The target is a gene transfer agent family protein from Neomegalonema, possibly a single domain of it. The site is a largely hydrophobic surface formed by helices, a strand and a proline-containing loop, and the binder is an antibody Fv.

Target sequence: MGFDALMRPAHLEFDWGDGPHRFALPIKQLRELQERTGVGPYALYRRLLSHDWRADDLLETLRLGLIGGGAPPVEALRLVRLHVEGEALVPNVDPALRILAWALLPDPGAGDEIETDKKKPKRRRSRTSSTSEPFTETAS

Starting Fv: VH: EVQLVESGGGLVQPGGSLRLSCAASGFTLRYSFIHWVRQAPGKGLEWVARIIDLVGETRYADSVKGRFTISADTSKNTAYLQMNSLRAEDTAVYYCSRADIGLFNALDVWGQGTLVTVSS VL: DIQMTQSPSSLSASVGDRVTITCRASQDINTPLAWYQQKPGKAPKLLIYSTSSRPSGVPSRFSGSRSGTDFTLTISSLQPEDFATYYCQQALIQSLTFGQGTKVEIK

In silico complex, binder last:
Amino acid sequence: MGFDALMRPAHLEFDWGDGPHRFALPIKQLRELQERTGVGPYALYRRLLSHDWRADDLLETLRLGLIGGGAPPVEALRLVRLHVEGEALVPNVDPALRILAWALLPDPGAGDEIETDKKKPKRRRSRTSSTSEPFTETAS
Amino acid sequence: EVQLVESGGGLVQPGGSLRLSCAASGFTLRYSFIHWVRQAPGKGLEWVARIIDLVGETRYADSVKGRFTISADTSKNTAYLQMNSLRAEDTAVYYCSRADIGLFNALDVWGQGTLVTVSS
Amino acid sequence: DIQMTQSPSSLSASVGDRVTITCRASQDINTPLAWYQQKPGKAPKLLIYSTSSRPSGVPSRFSGSRSGTDFTLTISSLQPEDFATYYCQQALIQSLTFGQGTKVEIK
């Protein structure tokens, strides 16, 4: 088992525009986003969150998010022209925030280990049944 | 085992103040969206406030703006709701809850709730 | 402000029935809509997120769908443990709003 406590997937998939699409902002796309919007990704996130966004903030976040999620660049451009430039802009604020937050915020479950017990080098421990499940987004 | 545990509810007079706590375990609170949601007796759910501690941003429902303050203490992995100028209509069970971006901001973890009663 | 109008406010049904509950957004919210189940004396429990996705552990008889600003929760074959109150919620990062709730009762 058990390695994977470490990472959530790099991409986020959700319905947007005409159907489900995959989004991610790997470092290459984040650098390009920074260049095109004129601010670092954290400043962009705050700008979107505080309602000070520019049209290009939405367009470029979605376009580069699609590319980072694996879409061909020509397809990403086509999609944002159709569903962002060709539509009202405000409904795209939440998708853009979501893509940026996924890229910028650490996985809450993969964060710093919370020190509650000073055990020595851990003994062997086994997780008995993993199927207890209400929610298994285990931070540990 | 991800958990949220609320505390600090009780009986308070109109115009009074109360501070609720929401202790998180099993995840790093400052990386998450933390919400307060309340439910008056026999009524539905009403969103109250949200914090994203990492970026220092808060949001409030119109019904509580200016009276309630949401905050967090990273060193205690705990969020708070400071409630001032309380009114009878603030009487409710107060839940804290976590939103997850991977679940499209849905509230996937809820505490057990703490009862606040505002009464003369 | 986005209002979520949920209907019906209550319904009676028998075990095995197909049940549908509708939630209408006052404006376009895209897809971040969630459904919750709440039993008396308990905290709500997430059933559906992002319009149609089920968290781990939620039975497949629960499904969600969307037509424009109308969102629907469907229970394909009602079970005894499904008698509860159901809430929809729009989950935009900037604001959240719940519907009024739908109580599903034994006929």

Binder residues are marked HC (heavy chain) or LC (light chain) and numbered sequentially along each chain; unmarked residues belong to the target. All structures are models, and each effect on binding is predicted from them rather than measured.

At the start, CDR-H1 lies against target Pro106 and Pro108, while CDR-H2 meets Tyr42, Leu49, Leu105 and Pro106. CDR-H3 covers Leu12, Phe14, Arg98, Ala101 and Trp102, and CDR-L3 reaches Asp94, Leu97 and Arg98. Each mutant is made from, and compared with, the incumbent, the best design so far.

## Mutant 1: HC G56D

HC Gly56, in CDR-H2, has no consistent contact with the target. Replacing it with aspartate leaves predicted binding about the same, so the starting design remains the incumbent. The aspartate finds no partner either, although the pose shifts and HC Phe33 comes to rest against target Leu105.

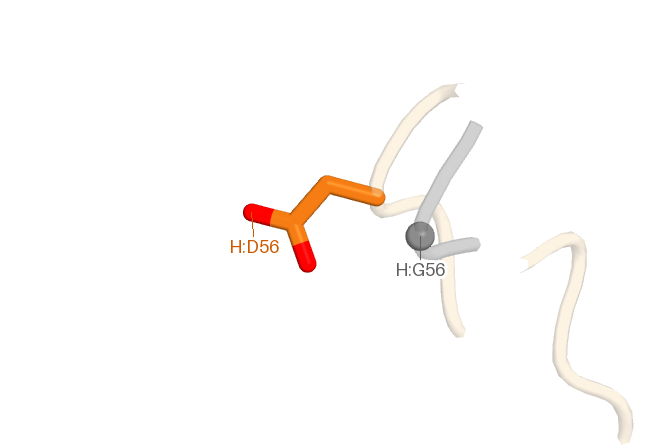
HC G56D, with the old residue in gray and the new in orange; target residues, blue in the close-ups, are too distant to appear here. Dashes in these pictures mark polar contacts in a single prediction; the text goes by what most predictions agree on, which may be fewer bonds.

## Mutant 2: HC L54F

HC Leu54 of CDR-H2 sits against target Leu105 and Pro106. With phenylalanine here, the Fv is a better predicted binder and becomes the incumbent. HC Phe54 contacts Tyr45 and Leu105 and forms a backbone hydrogen bond with Tyr42. In the adjusted pose, HC Ile52 meets Leu49, and LC Gln94 hydrogen-bonds to that leucine's backbone. The larger ring probably helps span the hydrophobic surface between the target's helix and loop.

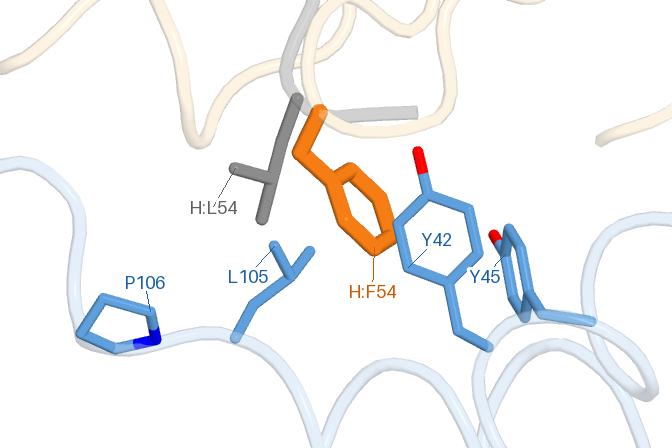
HC L54F beside target Tyr42, Tyr45, Leu105 and Pro106.

## Mutant 3: LC Q94L

In the incumbent, LC Gln94 of CDR-L3 hydrogen-bonds to target His51 and the backbones of Leu48 and Leu49, and leans on Leu97. The leucine mutant is predicted to bind much more weakly. It cannot be placed reliably on the target, so its contacts are unknown. A leucine side chain cannot form hydrogen bonds, which suggests that polarity matters here.

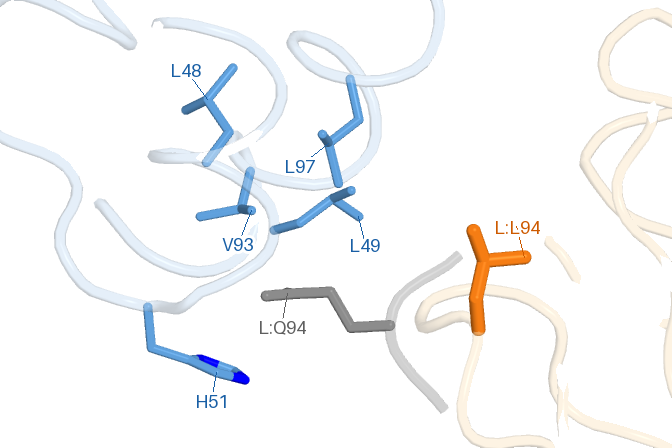
LC Q94L superimposed on the incumbent's pose, with target Leu48, Leu49, His51 and Leu97.

## Mutant 4: HC G102Y

Tyrosine replaces HC Gly102, a CDR-H3 residue that only grazes target Trp102. The mutant comes out behind in the prediction. Yet the tyrosine hydrogen-bonds to Arg8 and lies against Arg8, Trp102 and Pro108, while HC Ile101 gains contact with Arg98. These additions do not explain the loss; perhaps the loop needs glycine's flexibility or small size.

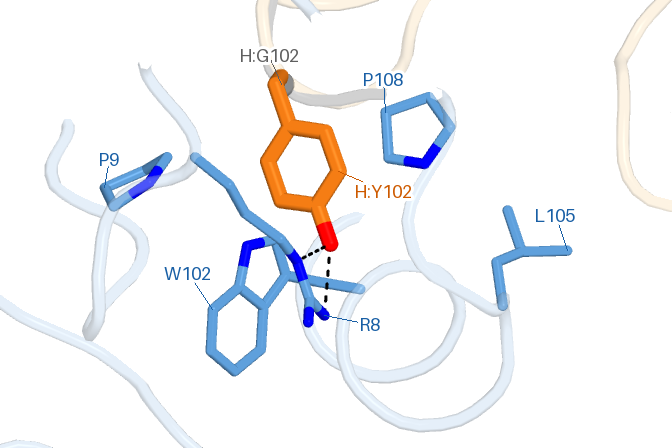
HC G102Y near target Arg8, Trp102 and Pro108, with the incumbent superimposed on the new pose.

## Mutant 5: LC Y49G

LC Tyr49 is a framework residue with no lasting target contact. Cutting it back to glycine is predicted to diminish binding greatly. The glycine makes no contact either, but the pose moves and HC Ile101 loses target Ala101. The effect is likely indirect, as a tyrosine in this position often supports CDR-H3.

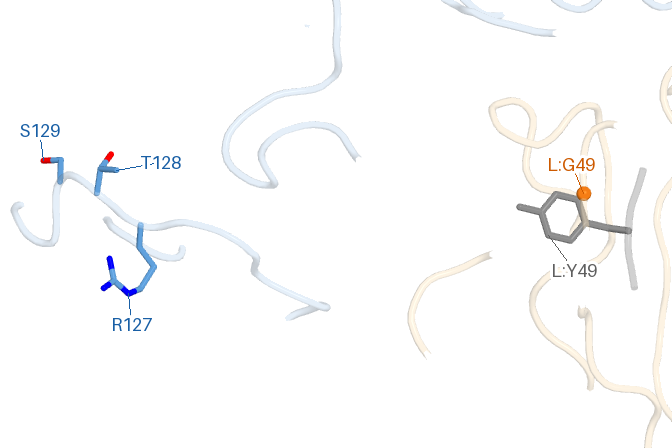
LC Y49G with target Arg127, Thr128 and Ser129.

## Mutant 6: HC R50F

HC Arg50 of CDR-H2, which just brushes target Leu49, becomes phenylalanine. The result is a poorer predicted binder. The ring has no regular target partner. HC Ile52 moves from Leu49 to Leu105, HC Phe54 trades Tyr45 for Pro106, and LC Gln94 loses its bond to the Leu49 backbone. The arginine may help organize the surrounding loops, though the contacts do not establish this.

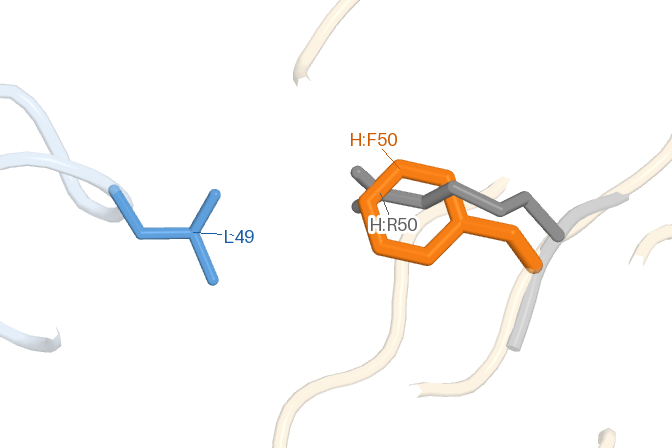
HC R50F next to target Leu49.

## Mutant 7: HC V55F

HC Val55, in CDR-H2, contacts target Tyr42, Tyr45 and Arg46 and has a backbone hydrogen bond with Arg46. The phenylalanine mutant is predicted to bind more tightly, making HC L54F+V55F the incumbent. HC Phe55 keeps both tyrosines, reaches Leu104 and Leu105, and forms a backbone hydrogen bond with Tyr42.

HC Ile52, HC Phe54 and LC Gln94 rearrange just as they do with HC R50F, so that rearrangement alone explains neither outcome. Fuller coverage of the hydrophobic patch is the likelier source of the gain.

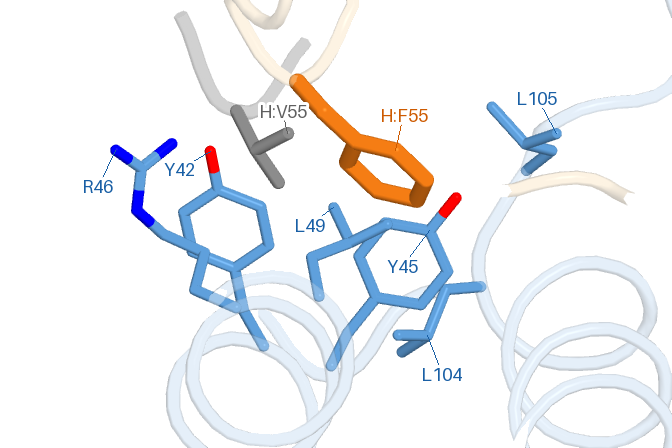
HC V55F among target Tyr42, Tyr45, Arg46, Leu104 and Leu105.

## Mutant 8: HC T28D

HC Thr28 of CDR-H1 rests on target Pro108 and hydrogen-bonds to its backbone through both main chain and side chain. An aspartate here comes out level in the prediction and is not kept. It retains the packing and the main-chain bond, suggesting that the threonine hydroxyl contributes little.

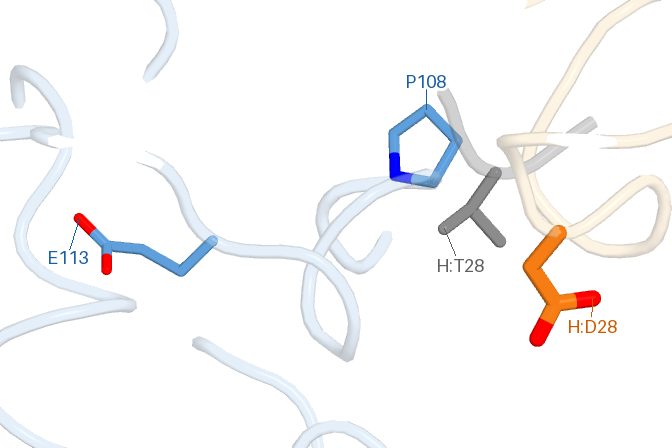
HC T28D with target Pro108 and Glu113.

## Mutant 9: HC N105K

Lysine replaces HC Asn105, a CDR-H3 residue without a stable target contact. This mutant falls far behind in the prediction. The lysine does not engage the target either, and the Fv adopts a different pose. Direct contacts offer no explanation, but a long, charged side chain may disturb the shape of CDR-H3.

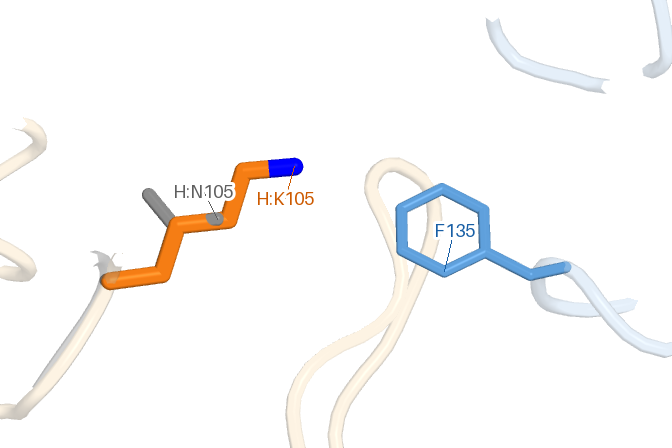
HC N105K near target Phe135, with the incumbent superimposed on the new pose.

## Mutant 10: HC F27N

In the incumbent, HC Phe27 of CDR-H1 makes only light contact with target Pro108, Ala110 and Gly111. Asparagine in its place gives a much poorer predicted binder. It skims Pro108 and Gly109, while HC Ile52 loses Leu105 and HC Phe54 loses Pro106. A new salt bridge between LC Arg66 and target Asp15 does not compensate. The phenylalanine probably braces CDR-H1 from within, helping to position CDR-H2 as well.

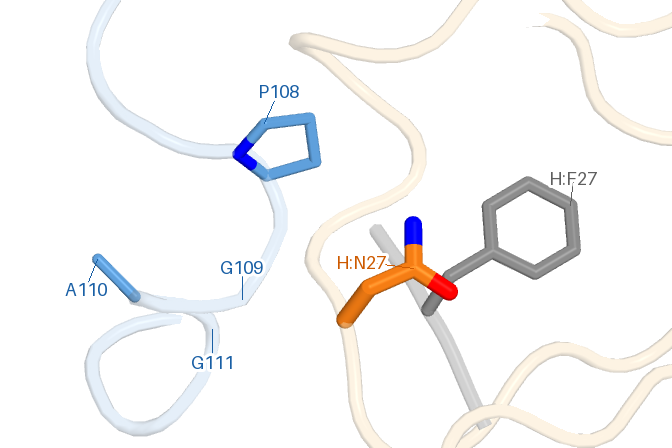
HC F27N alongside target Pro108, Gly109, Ala110 and Gly111.

## Mutant 11: HC G26E

HC Gly26 of CDR-H1 sits at the fringe of the interface, glancing off target Ala110 and Gly111. Glutamate makes no clear difference to predicted binding, and the incumbent stays. The new side chain has no persistent target contact and presumably faces solvent.

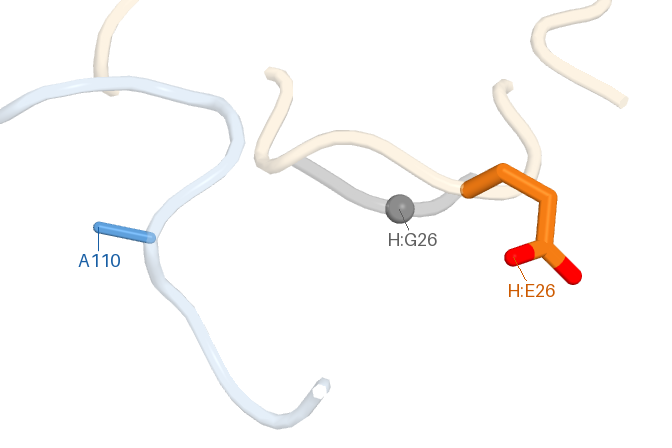
HC G26E near target Ala110.

## Mutant 12: LC Q94N

LC Gln94, whose contact in this incumbent is target Leu97, is shortened to asparagine. The two designs are about even in the prediction, so glutamine is retained. The asparagine lies against Leu49 and hydrogen-bonds to its backbone. Set beside LC Q94L, this suggests that either amide suits the position, although the two mutations are made in different incumbents.

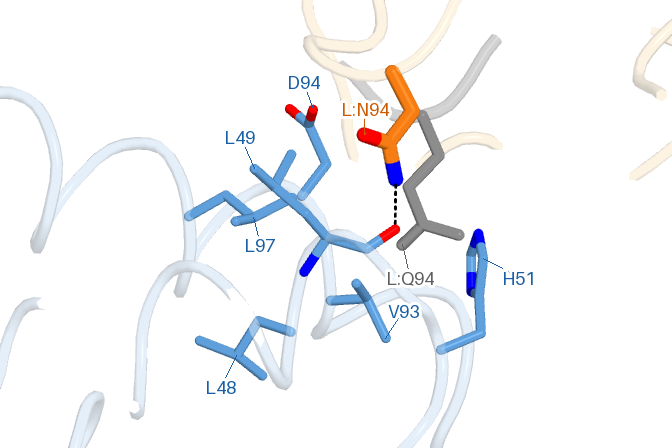
LC Q94N with target Leu48, Leu49, His51 and Leu97.

## Mutant 13: HC R50A

HC Arg50, still in marginal contact with target Leu49, is trimmed to alanine. The mutant is predicted to bind far more weakly. Alanine has no regular target contact, and packing is lost between HC Thr28 and Pro108, HC Ile52 and Leu105, and HC Phe54 and Pro106. Instead, HC Phe33 meets Leu105, LC Gln94 meets Leu49, and HC Ile52 forms a backbone hydrogen bond with Tyr45. Since both a large and a small nonpolar replacement lose ground, arginine's charge or hydrogen bonding may help hold the binding loops in place.

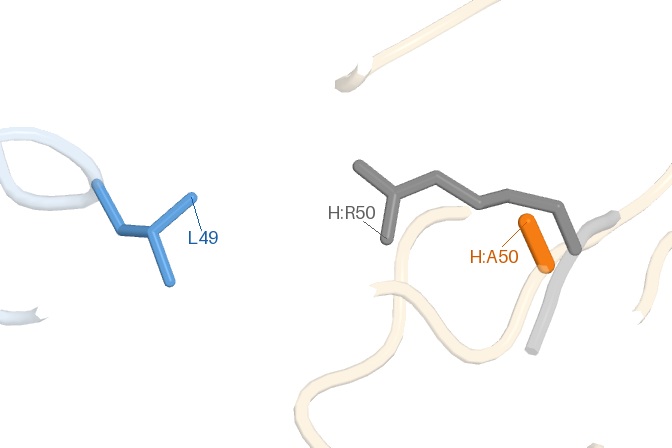
HC R50A next to target Leu49.

## Mutant 14: HC G56D

HC Gly56 still has no consistent target contact, and aspartate now replaces it in the HC L54F+V55F background. The mutation is predicted to boost binding and joins the incumbent. HC Asp56 forms a backbone hydrogen bond with target Arg46, and HC Phe54 regains its own with Tyr42. A negative charge may also suit the nearby arginine, though no salt bridge is seen. The same mutation is neutral in the starting design, so the two phenylalanines probably position the loop where it can help.

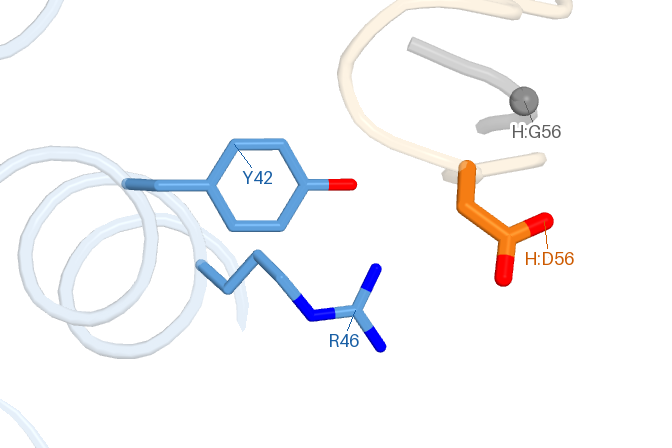
HC G56D with target Tyr42 and Arg46.

## Mutant 15: HC T28D

Aspartate again replaces HC Thr28, which has the same packing and hydrogen bonds with target Pro108 in the new incumbent. Predicted binding is essentially unchanged, and threonine stays. As before, only the side-chain bond disappears, which points to the main chain as the more important link.

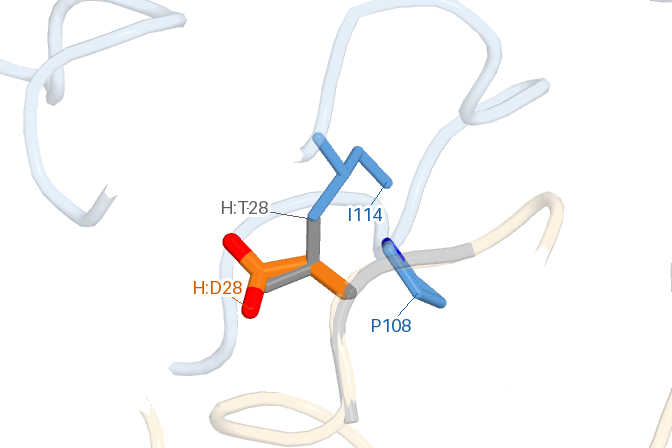
HC T28D near target Pro108 and Ile114, with the incumbent superimposed on the new pose.

## Mutant 16: HC I101T

HC Ile101 of CDR-H3 nestles against target Ala101 and Trp102. With threonine there, the Fv comes out behind in the prediction. The threonine keeps Trp102 but loses Ala101, and the backbone hydrogen bond between HC Phe54 and Tyr42 also goes. A smaller, more polar side chain likely covers this nonpolar helix face less well.

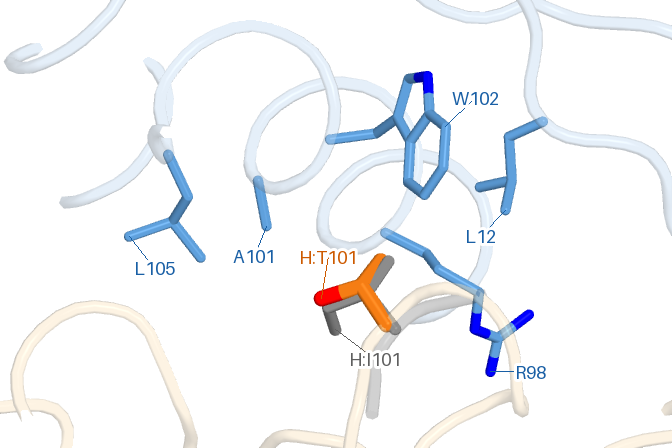
HC I101T near target Arg98, Ala101 and Trp102, with the incumbent superimposed on the new pose.

## The final design and what the target favors

The best design is HC L54F+V55F+G56D, with the light chain unchanged. It is a far better predicted binder than the starting Fv, and its interface is modelled with moderate confidence.

Final Fv: VH: EVQLVESGGGLVQPGGSLRLSCAASGFTLRYSFIHWVRQAPGKGLEWVARIIDFFDETRYADSVKGRFTISADTSKNTAYLQMNSLRAEDTAVYYCSRADIGLFNALDVWGQGTLVTVSS VL: DIQMTQSPSSLSASVGDRVTITCRASQDINTPLAWYQQKPGKAPKLLIYSTSSRPSGVPSRFSGSRSGTDFTLTISSLQPEDFATYYCQQALIQSLTFGQGTKVEIK

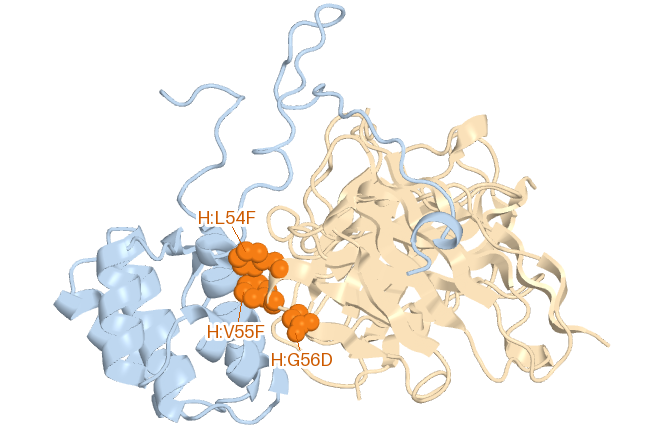
The final complex, with the target in pale blue, the binder in pale orange and the side chains of HC L54F+V55F+G56D as orange spheres.

The predictions favor aromatic side chains at HC 54 and 55, over the patch formed by target Tyr42, Tyr45, Leu104, Leu105 and Pro106. With those in place, they favor aspartate at HC 56, beside Arg46. Hydrophobic residues carry much of the remaining interface: HC Ile101 on Ala101 and Trp102, HC Phe104 on Phe14 and Arg98, and LC Ile93 on Leu97 and Arg98, although the last two positions are untested. HC 28 holds Pro108 through its main chain and accepts threonine or aspartate, while LC 94 appears to prefer an amide.

The predictions disfavor threonine at HC 101, leucine at LC 94 and a bulky ring at HC 102, even though that ring adds contacts. They also favor keeping HC Phe27, HC Arg50, HC Asn105 and LC Tyr49, which have little or no contact with the target but probably support the loops that do.